# A nanobody against two helices of a halobacterial protein

The surface covered by this nanobody lay on a Halobacterial output domain-containing protein, along two helical stretches and a short turn. Much of it consisted of small side chains and accessible backbone, with acidic residues close by.

The target sequence: MSHPVRAARRYVQRDHASIVSGIDACADAVAEPWDTARTTDADAVADGLHRALEETGILESLPGVLAGAVDATGHELRARPVAGPPYVVVTSRGPVLRATIDPGRLVIRFDAFEVVRDSEPGHPPAYRRRDGVELAVSIE

The starting nanobody, a 115-residue VHH: QLQLVESGGGLVQAGGSMRLSCAASRNVDLFVMGWHRQAPGKQRELVAKILLGETTYADSVKGRFTISRDNTKNTVYLQMNSLKVEDTAVYYCAAFSYKTDETYWGQGTQVTVSS

Here is the predicted structure of the unmutated complex.
Amino acid sequence: MSHPVRAARRYVQRDHASIVSGIDACADAVAEPWDTARTTDADAVADGLHRALEETGILESLPGVLAGAVDATGHELRARPVAGPPYVVVTSRGPVLRATIDPGRLVIRFDAFEVVRDSEPGHPPAYRRRDGVELAVSIE
Amino acid sequence: QLQLVESGGGLVQAGGSMRLSCAASRNVDLFVMGWHRQAPGKQRELVAKILLGETTYADSVKGRFTISRDNTKNTVYLQMNSLKVEDTAVYYCAAFSYKTDETYWGQGTQVTVSS
């Protein structure tokens, strides 16, 4: 794990545990009405998660998390991040923060859902709720 | 502005049960609602919290206390079972919004557990 990646991960874990907990709750709310433990409707997952994050106020907090994570790496943002592309994207797996810095693109993922593939041909992949939120940080 | 009013505290024997209520002055559906407590000479500590149906409990109360909410009444509850003398404290309702990054507190209700 590179020094910038470790610094950013530590910052989020230490200074934004409440944000991670909030994302966890929003993901639970998205999954709560599911008939089974899984869904194949990726767009409904992403849209539902986006709405929950927006309504709670967490979505608008995410640019500040990204800015602090970049600062923790010792690098600088080229522009002030906003709660939308290219900085913040809400995917069917969870929200993703992205910033271009000198070593490359810093990517911070909050993985709340996982993809489960059916071995049967022609069946679409399904999504299920992870146990908690897995924080993953990389430079690409 | 948000006001929180706790009720339901009082004196109870060890092993007994008690339910606390927290009435909010307006809609709190999207708030992190919680119960904290402060025993004499100790710092205020989190007991339980709830956001969008997801609950978190302090280790000392797991299995004995249950937080719940009725959004139609803007009310949050703490059901306390198998009470111990160590649960004696002033219990405070708290509301936190990520939108404002502010925490609102009630004035507290005394819970006293006698042996």

Nothing here was measured; every structure and outcome was computed. Residues are numbered sequentially along each chain, without an antibody numbering scheme.

At the start, L30 in the binder's CDR1 rested on target E55. In CDR2, L51 met target A25, L52 covered C26 and A29, and the binder's E54 lay near target D24 and D28. In CDR3, Y98 reached across target S18, I19, G57 and I58, while K99 lay along T56 and G57. Each round changed the working design, the best one up to that point, and was judged against it.

## CDR2 and CDR3 across the helices

In round 1, K49P+Y98R scored far below the start. Binder K49 had only grazed target S21, but Y98 had packed against both helices and hydrogen-bonded to the S18 backbone. The variant could not be placed reliably. Losing the ring or distorting CDR2 with proline could each have been responsible.

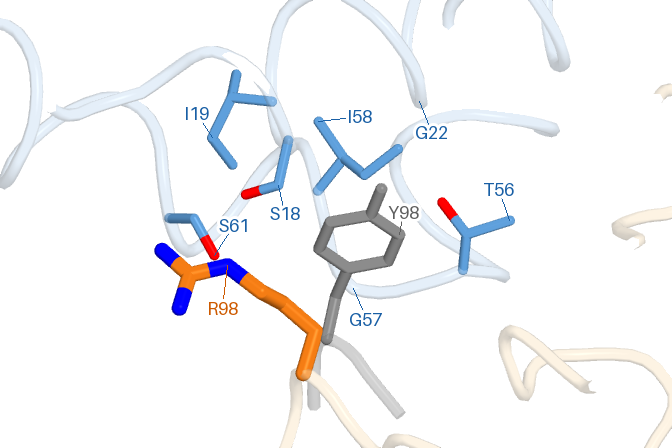
Y98R laid onto the earlier pose near target S18, I19, G57 and I58, with the old side chain gray, the new one orange and target residues blue. Throughout, dashed lines are the polar contacts of just the one model drawn; the text counts only contacts that most of the models share.

Round 2, L51F, was predicted to stabilize the complex. Leucine had reached only target A25, whereas phenylalanine also met G22, T56 and I58, probably filling room left by the glycine. Binder L52 shifted from target A29 to A25, and this variant became the working design.

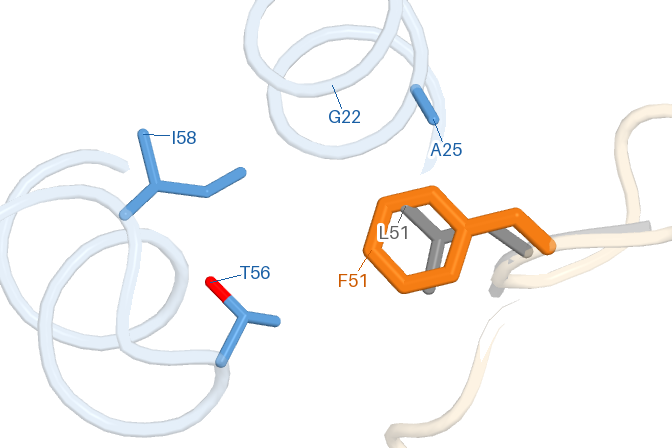
L51F among target G22, A25, T56 and I58.

Round 3 combined F51L+L52F and gave a poorer predicted binder. The ring at 52 lay on target C26, A29 and T56, and binder L30 gained T56, but position 51 was back to touching A25 alone. The new packing apparently did not repay that loss.

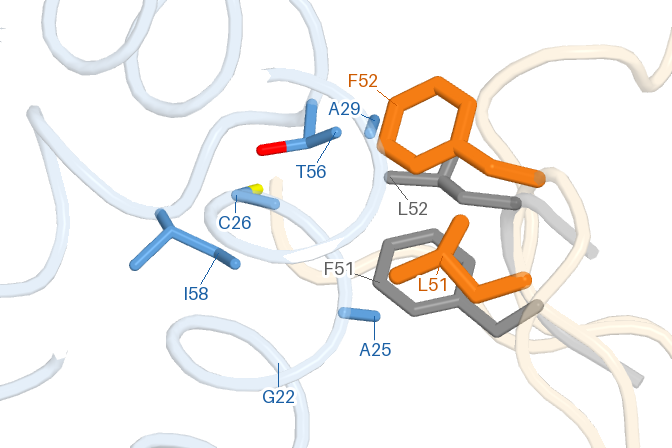
F51L+L52F with target G22, A25, C26, A29, T56 and I58.

## The acidic flanks, facing CDR2 and CDR1

In round 4, E54S was predicted to bind much more weakly. The binder's glutamate had leaned on target A25 and D28, despite the like charges of D24 and D28. Serine removed that repulsion, yet no dependable pose emerged, so this design may have needed the longer side chain's packing.

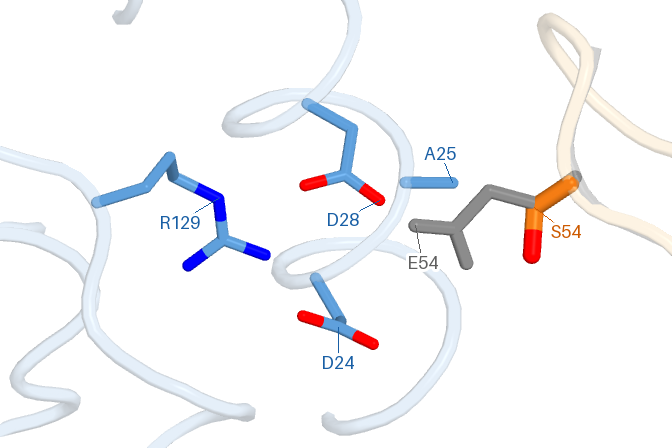
E54S overlaid on the earlier pose beside target D24, A25 and D28.

Round 5, D29R in CDR1, was far inferior by the score. Binder D29 had made no lasting contact with the target, and with arginine the nanobody's placement became uncertain. The contacts did not explain this result.

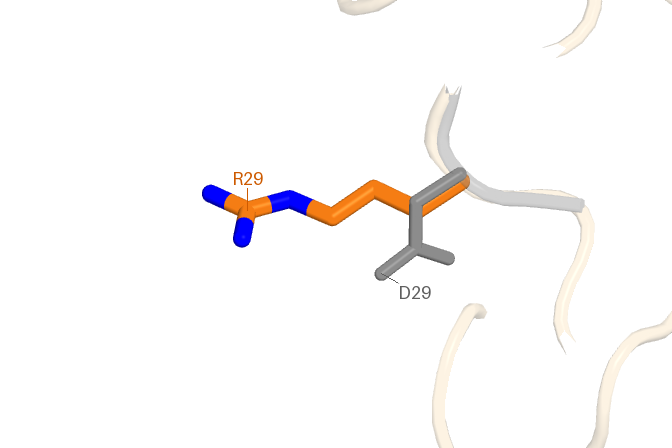
D29R overlaid on the earlier pose, with no target residue near enough to draw.

Round 6 tried E54Y, which scored far below the working design. Tyrosine offered bulk without charge where glutamate had met target A25 and D28, but yielded no trustworthy pose. A rigid ring may have fitted that spot poorly.

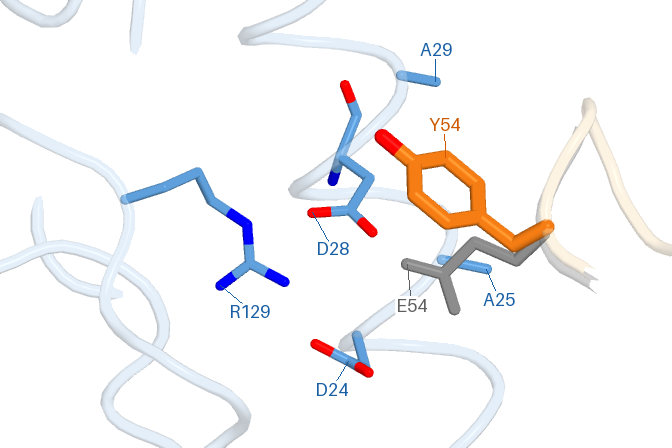
E54Y set onto the earlier pose near target D24, A25, D28 and A29.

In round 7, L30K+K99Y was predicted to destabilize the complex greatly. Binder L30 had packed against target E55, and K99 had bonded to that residue's backbone. Although a lysine at 30 could in principle pair with the glutamate, the model found no settled arrangement, and neither change could be blamed alone.

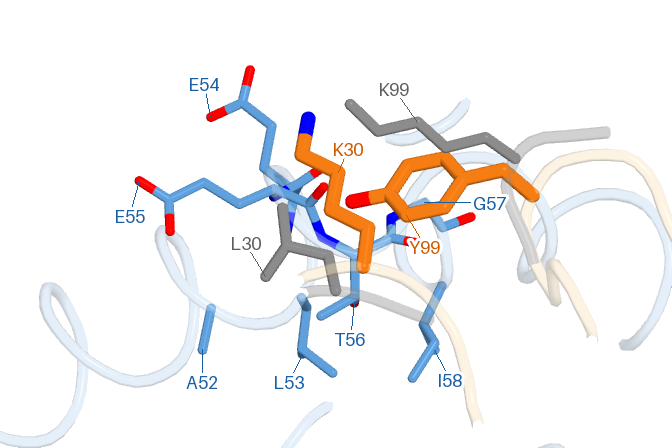
L30K+K99Y set onto the earlier pose along target E55, T56 and G57.

## The surface between target A25 and T56

Round 8, L52F+Y98L, scored about level with the working design, which was kept. The nanobody adopted another pose. Position 52 moved from target A25 and C26 to S21, G22 and A25, adding a backbone hydrogen bond with S18. L98 left the tyrosine's site around S18 and I58 for target A52 and T56. Similar scores thus concealed different interfaces.

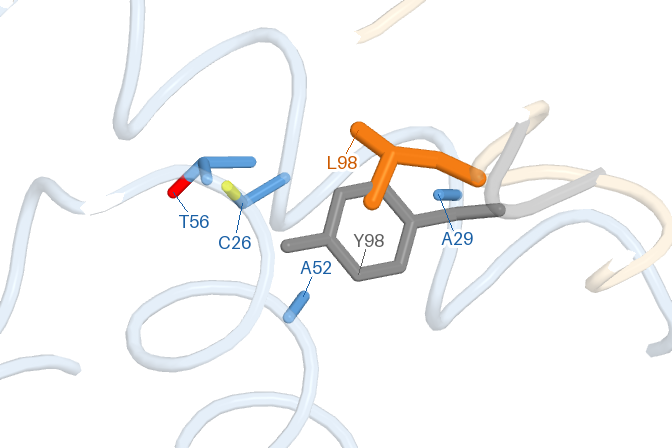
Y98L near target C26, A29, A52 and T56, with the old binder laid onto the new pose.

In round 9, L30N+F51Y made a much poorer predicted binder, with no reliable pose. Both changes added polarity where hydrophobic side chains had packed, L30 on target E55 and F51 between the helices. Burying a hydroxyl may have been costly, but its effect was not separated from the asparagine's.

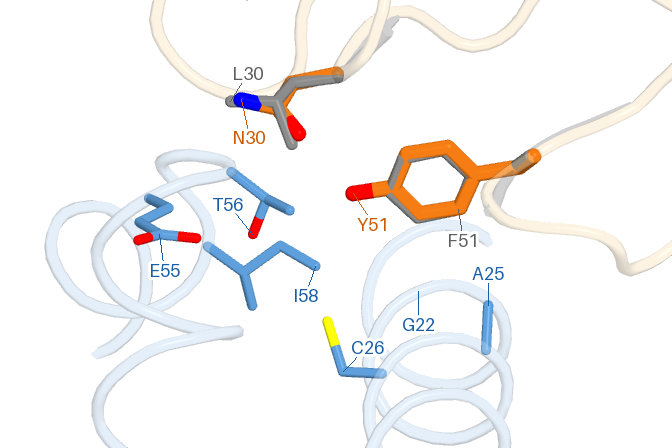
L30N+F51Y overlaid on the earlier pose with target G22, A25, E55, T56 and I58.

Round 10, L52I, was predicted to bind far more weakly. Leucine had covered target A25 and C26, while isoleucine met only S21 in an altered pose. The two are equal in size, so branching next to the backbone was a likely difficulty.

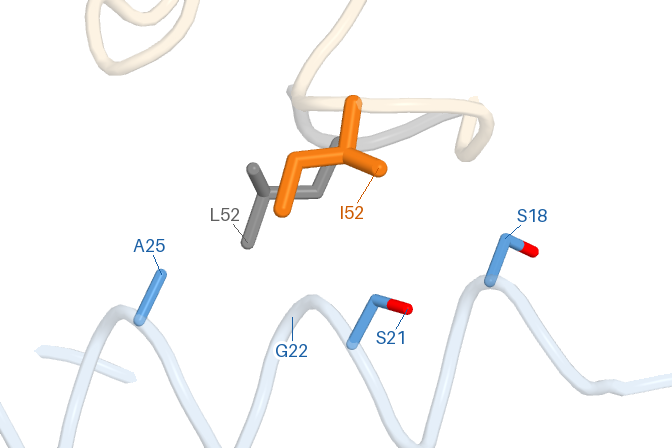
L52I near target S18, S21, G22 and A25, with the old binder laid onto the new pose.

In round 11, L30Y+F51L was superior by the score and became the working design. Y30 spread over target T56 as well as E55. L51 retained only A25, L52 returned to A29, and binder E54 regained its packing against D24. This variant differed from the start only by L30Y, so its advantage over the start belonged to the tyrosine, plausibly through broader packing.

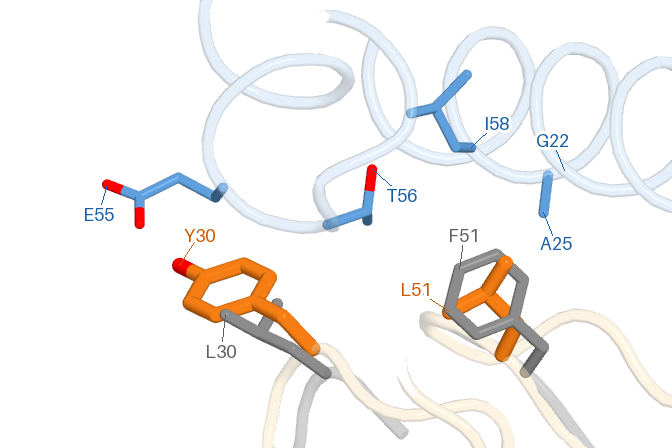
L30Y+F51L with target G22, A25, E55, T56 and I58.

## Around target T56 and the turn

Round 12, L52Y, was predicted to destabilize the complex severely. Leucine had nestled against target C26, A29 and T56, and tyrosine left the binding geometry unresolved. That mostly nonpolar patch seemed to suit the smaller, purely hydrophobic side chain.

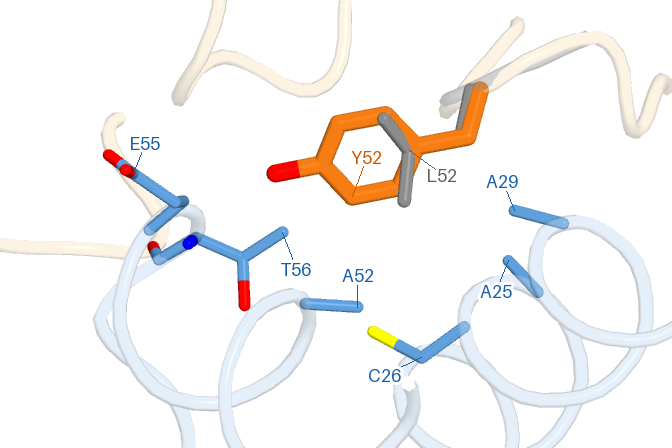
L52Y placed on the earlier pose near target C26, A29, A52 and T56.

In round 13, Y30N+K99Y scored far below the working design. N30 exchanged packing on target E55 and T56 for a hydrogen bond to the E55 backbone. Y99 kept lysine's contacts with T56 and G57 and bonded to the backbone of target E54. The added bonds apparently could not make up for losing the ring at 30, the lysine, or both.

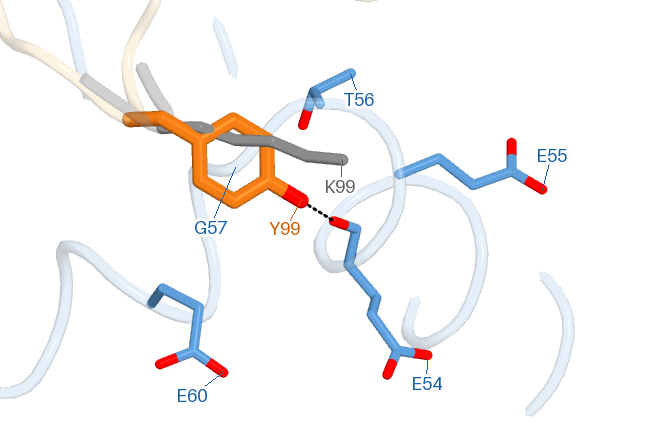
K99Y beside target E54, E55, T56, G57 and E60.

Round 14, L52T, produced a far poorer predicted binder. Leucine's fit against target C26, A29 and T56 gave way to an uncertain placement. Threonine is shorter and more polar, and it branches early like isoleucine, again suggesting that shape mattered.

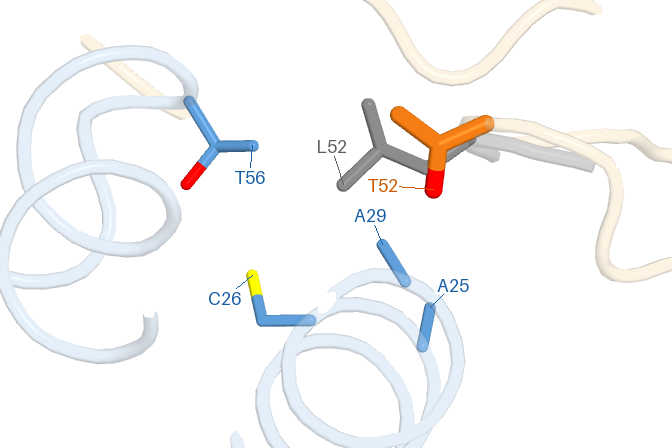
L52T placed on the earlier pose near target A25, C26, A29 and T56.

In round 15, K99S was predicted to bind much more weakly. Lysine's long chain had lain across target T56 and G57, which serine scarcely reached. Removing a positive charge near an acidic stretch may have added to the cost.

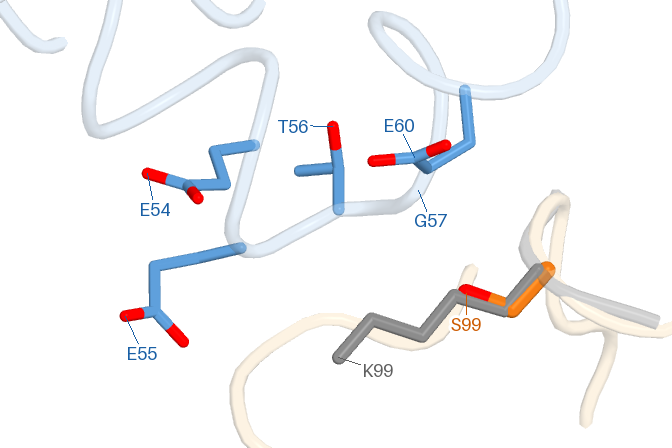
K99S beside target E55, T56, G57 and E60.

## CDR2 beside target D24 and D28

Round 16 returned to E54S, which was predicted to bind more tightly and was carried forward. Where glutamate had brought its charge near target D24 and D28, serine packed against A25 and D28 and hydrogen-bonded to the latter. Binder K49 also gained a hydrogen bond to target S21, and Y98 one to the G22 backbone.

The same change had scored far below its parent in round 4, alongside L30 and F51. Relieving the repulsion seemed to pay only with the interface as Y30 and L51 arranged it.

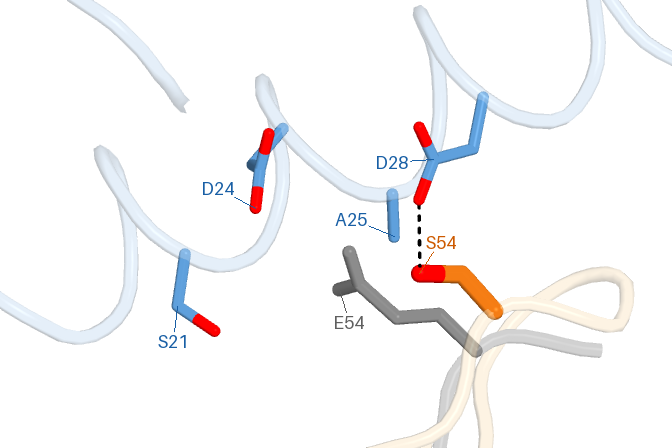
E54S with target S21, D24, A25 and D28.

In round 17, L52Y+K99M was inferior by the score. Y52 kept leucine's contacts, reached target A52, and hydrogen-bonded to its backbone and to E55. M99 still covered T56 and G57 but lacked lysine's charge and its bond to the E55 backbone. Either change could have been the liability, and the richer contacts at 52 brought no net gain.

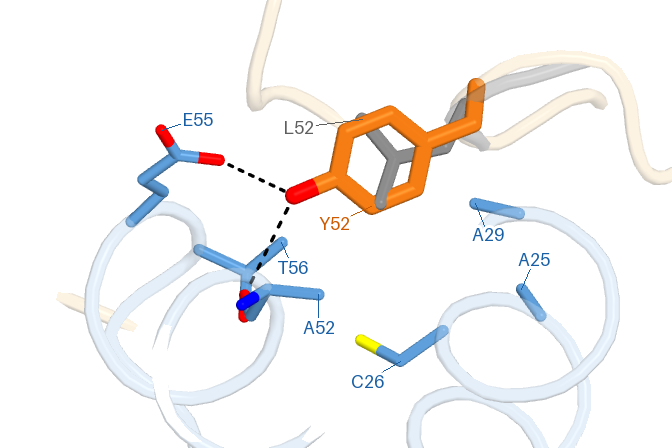
L52Y among target C26, A29, A52, E55 and T56.

Round 18, S54D, was predicted to destabilize the complex. Aspartate lost serine's hydrogen bond and put negative charge back beside target D24 and D28. The bonds from binder K49 to target S21 and from Y98 to G22 vanished too, consistent with repulsion disturbing the wider interface.

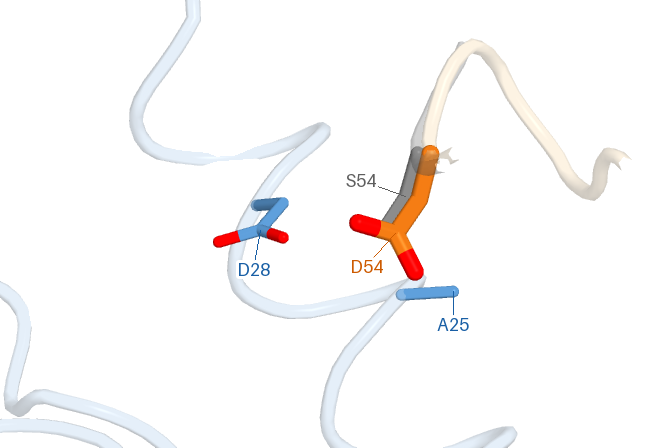
S54D beside target A25 and D28.

## The whole interface

The best design of the series came from round 16. It carried L30Y+E54S and scored far above the start.

Its sequence: QLQLVESGGGLVQAGGSMRLSCAASRNVDYFVMGWHRQAPGKQRELVAKILLGSTTYADSVKGRFTISRDNTKNTVYLQMNSLKVEDTAVYYCAAFSYKTDETYWGQGTQVTVSS

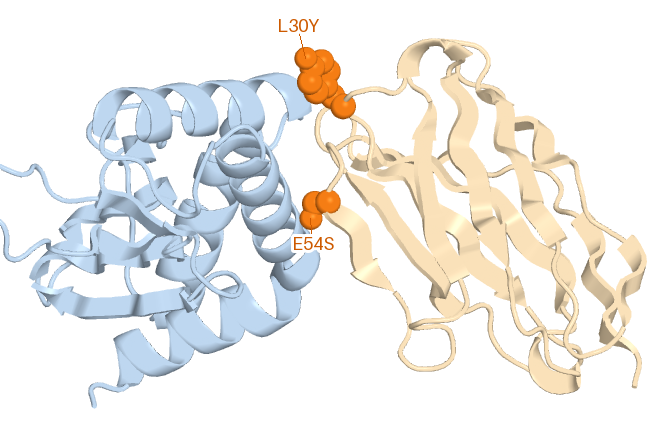
The final complex, with the target pale blue, the binder pale orange and the L30Y and E54S side chains as orange spheres.

The predictions favored broad packing over this target's small residues: a binder tyrosine at 30 on target E55 and T56, and a leucine at 52 on C26, A29 and T56. Position 51 suited a hydrophobic side chain over A25; phenylalanine helped alongside L30 but was never tested with Y30. In CDR3, the favored design kept Y98 spanning both helices and bonding to their exposed backbone at S18 and G22, and a long, positive K99 along the turn. At binder position 54, a small, neutral hydrogen-bond donor was preferred, once Y30 and L51 were in place.

The predictions disfavored early branching or tyrosine at 52, a short side chain at 99, arginine at 29 and, in the final setting, negative charge facing target D24 and D28. They also favored retesting a change after other parts of the interface had changed.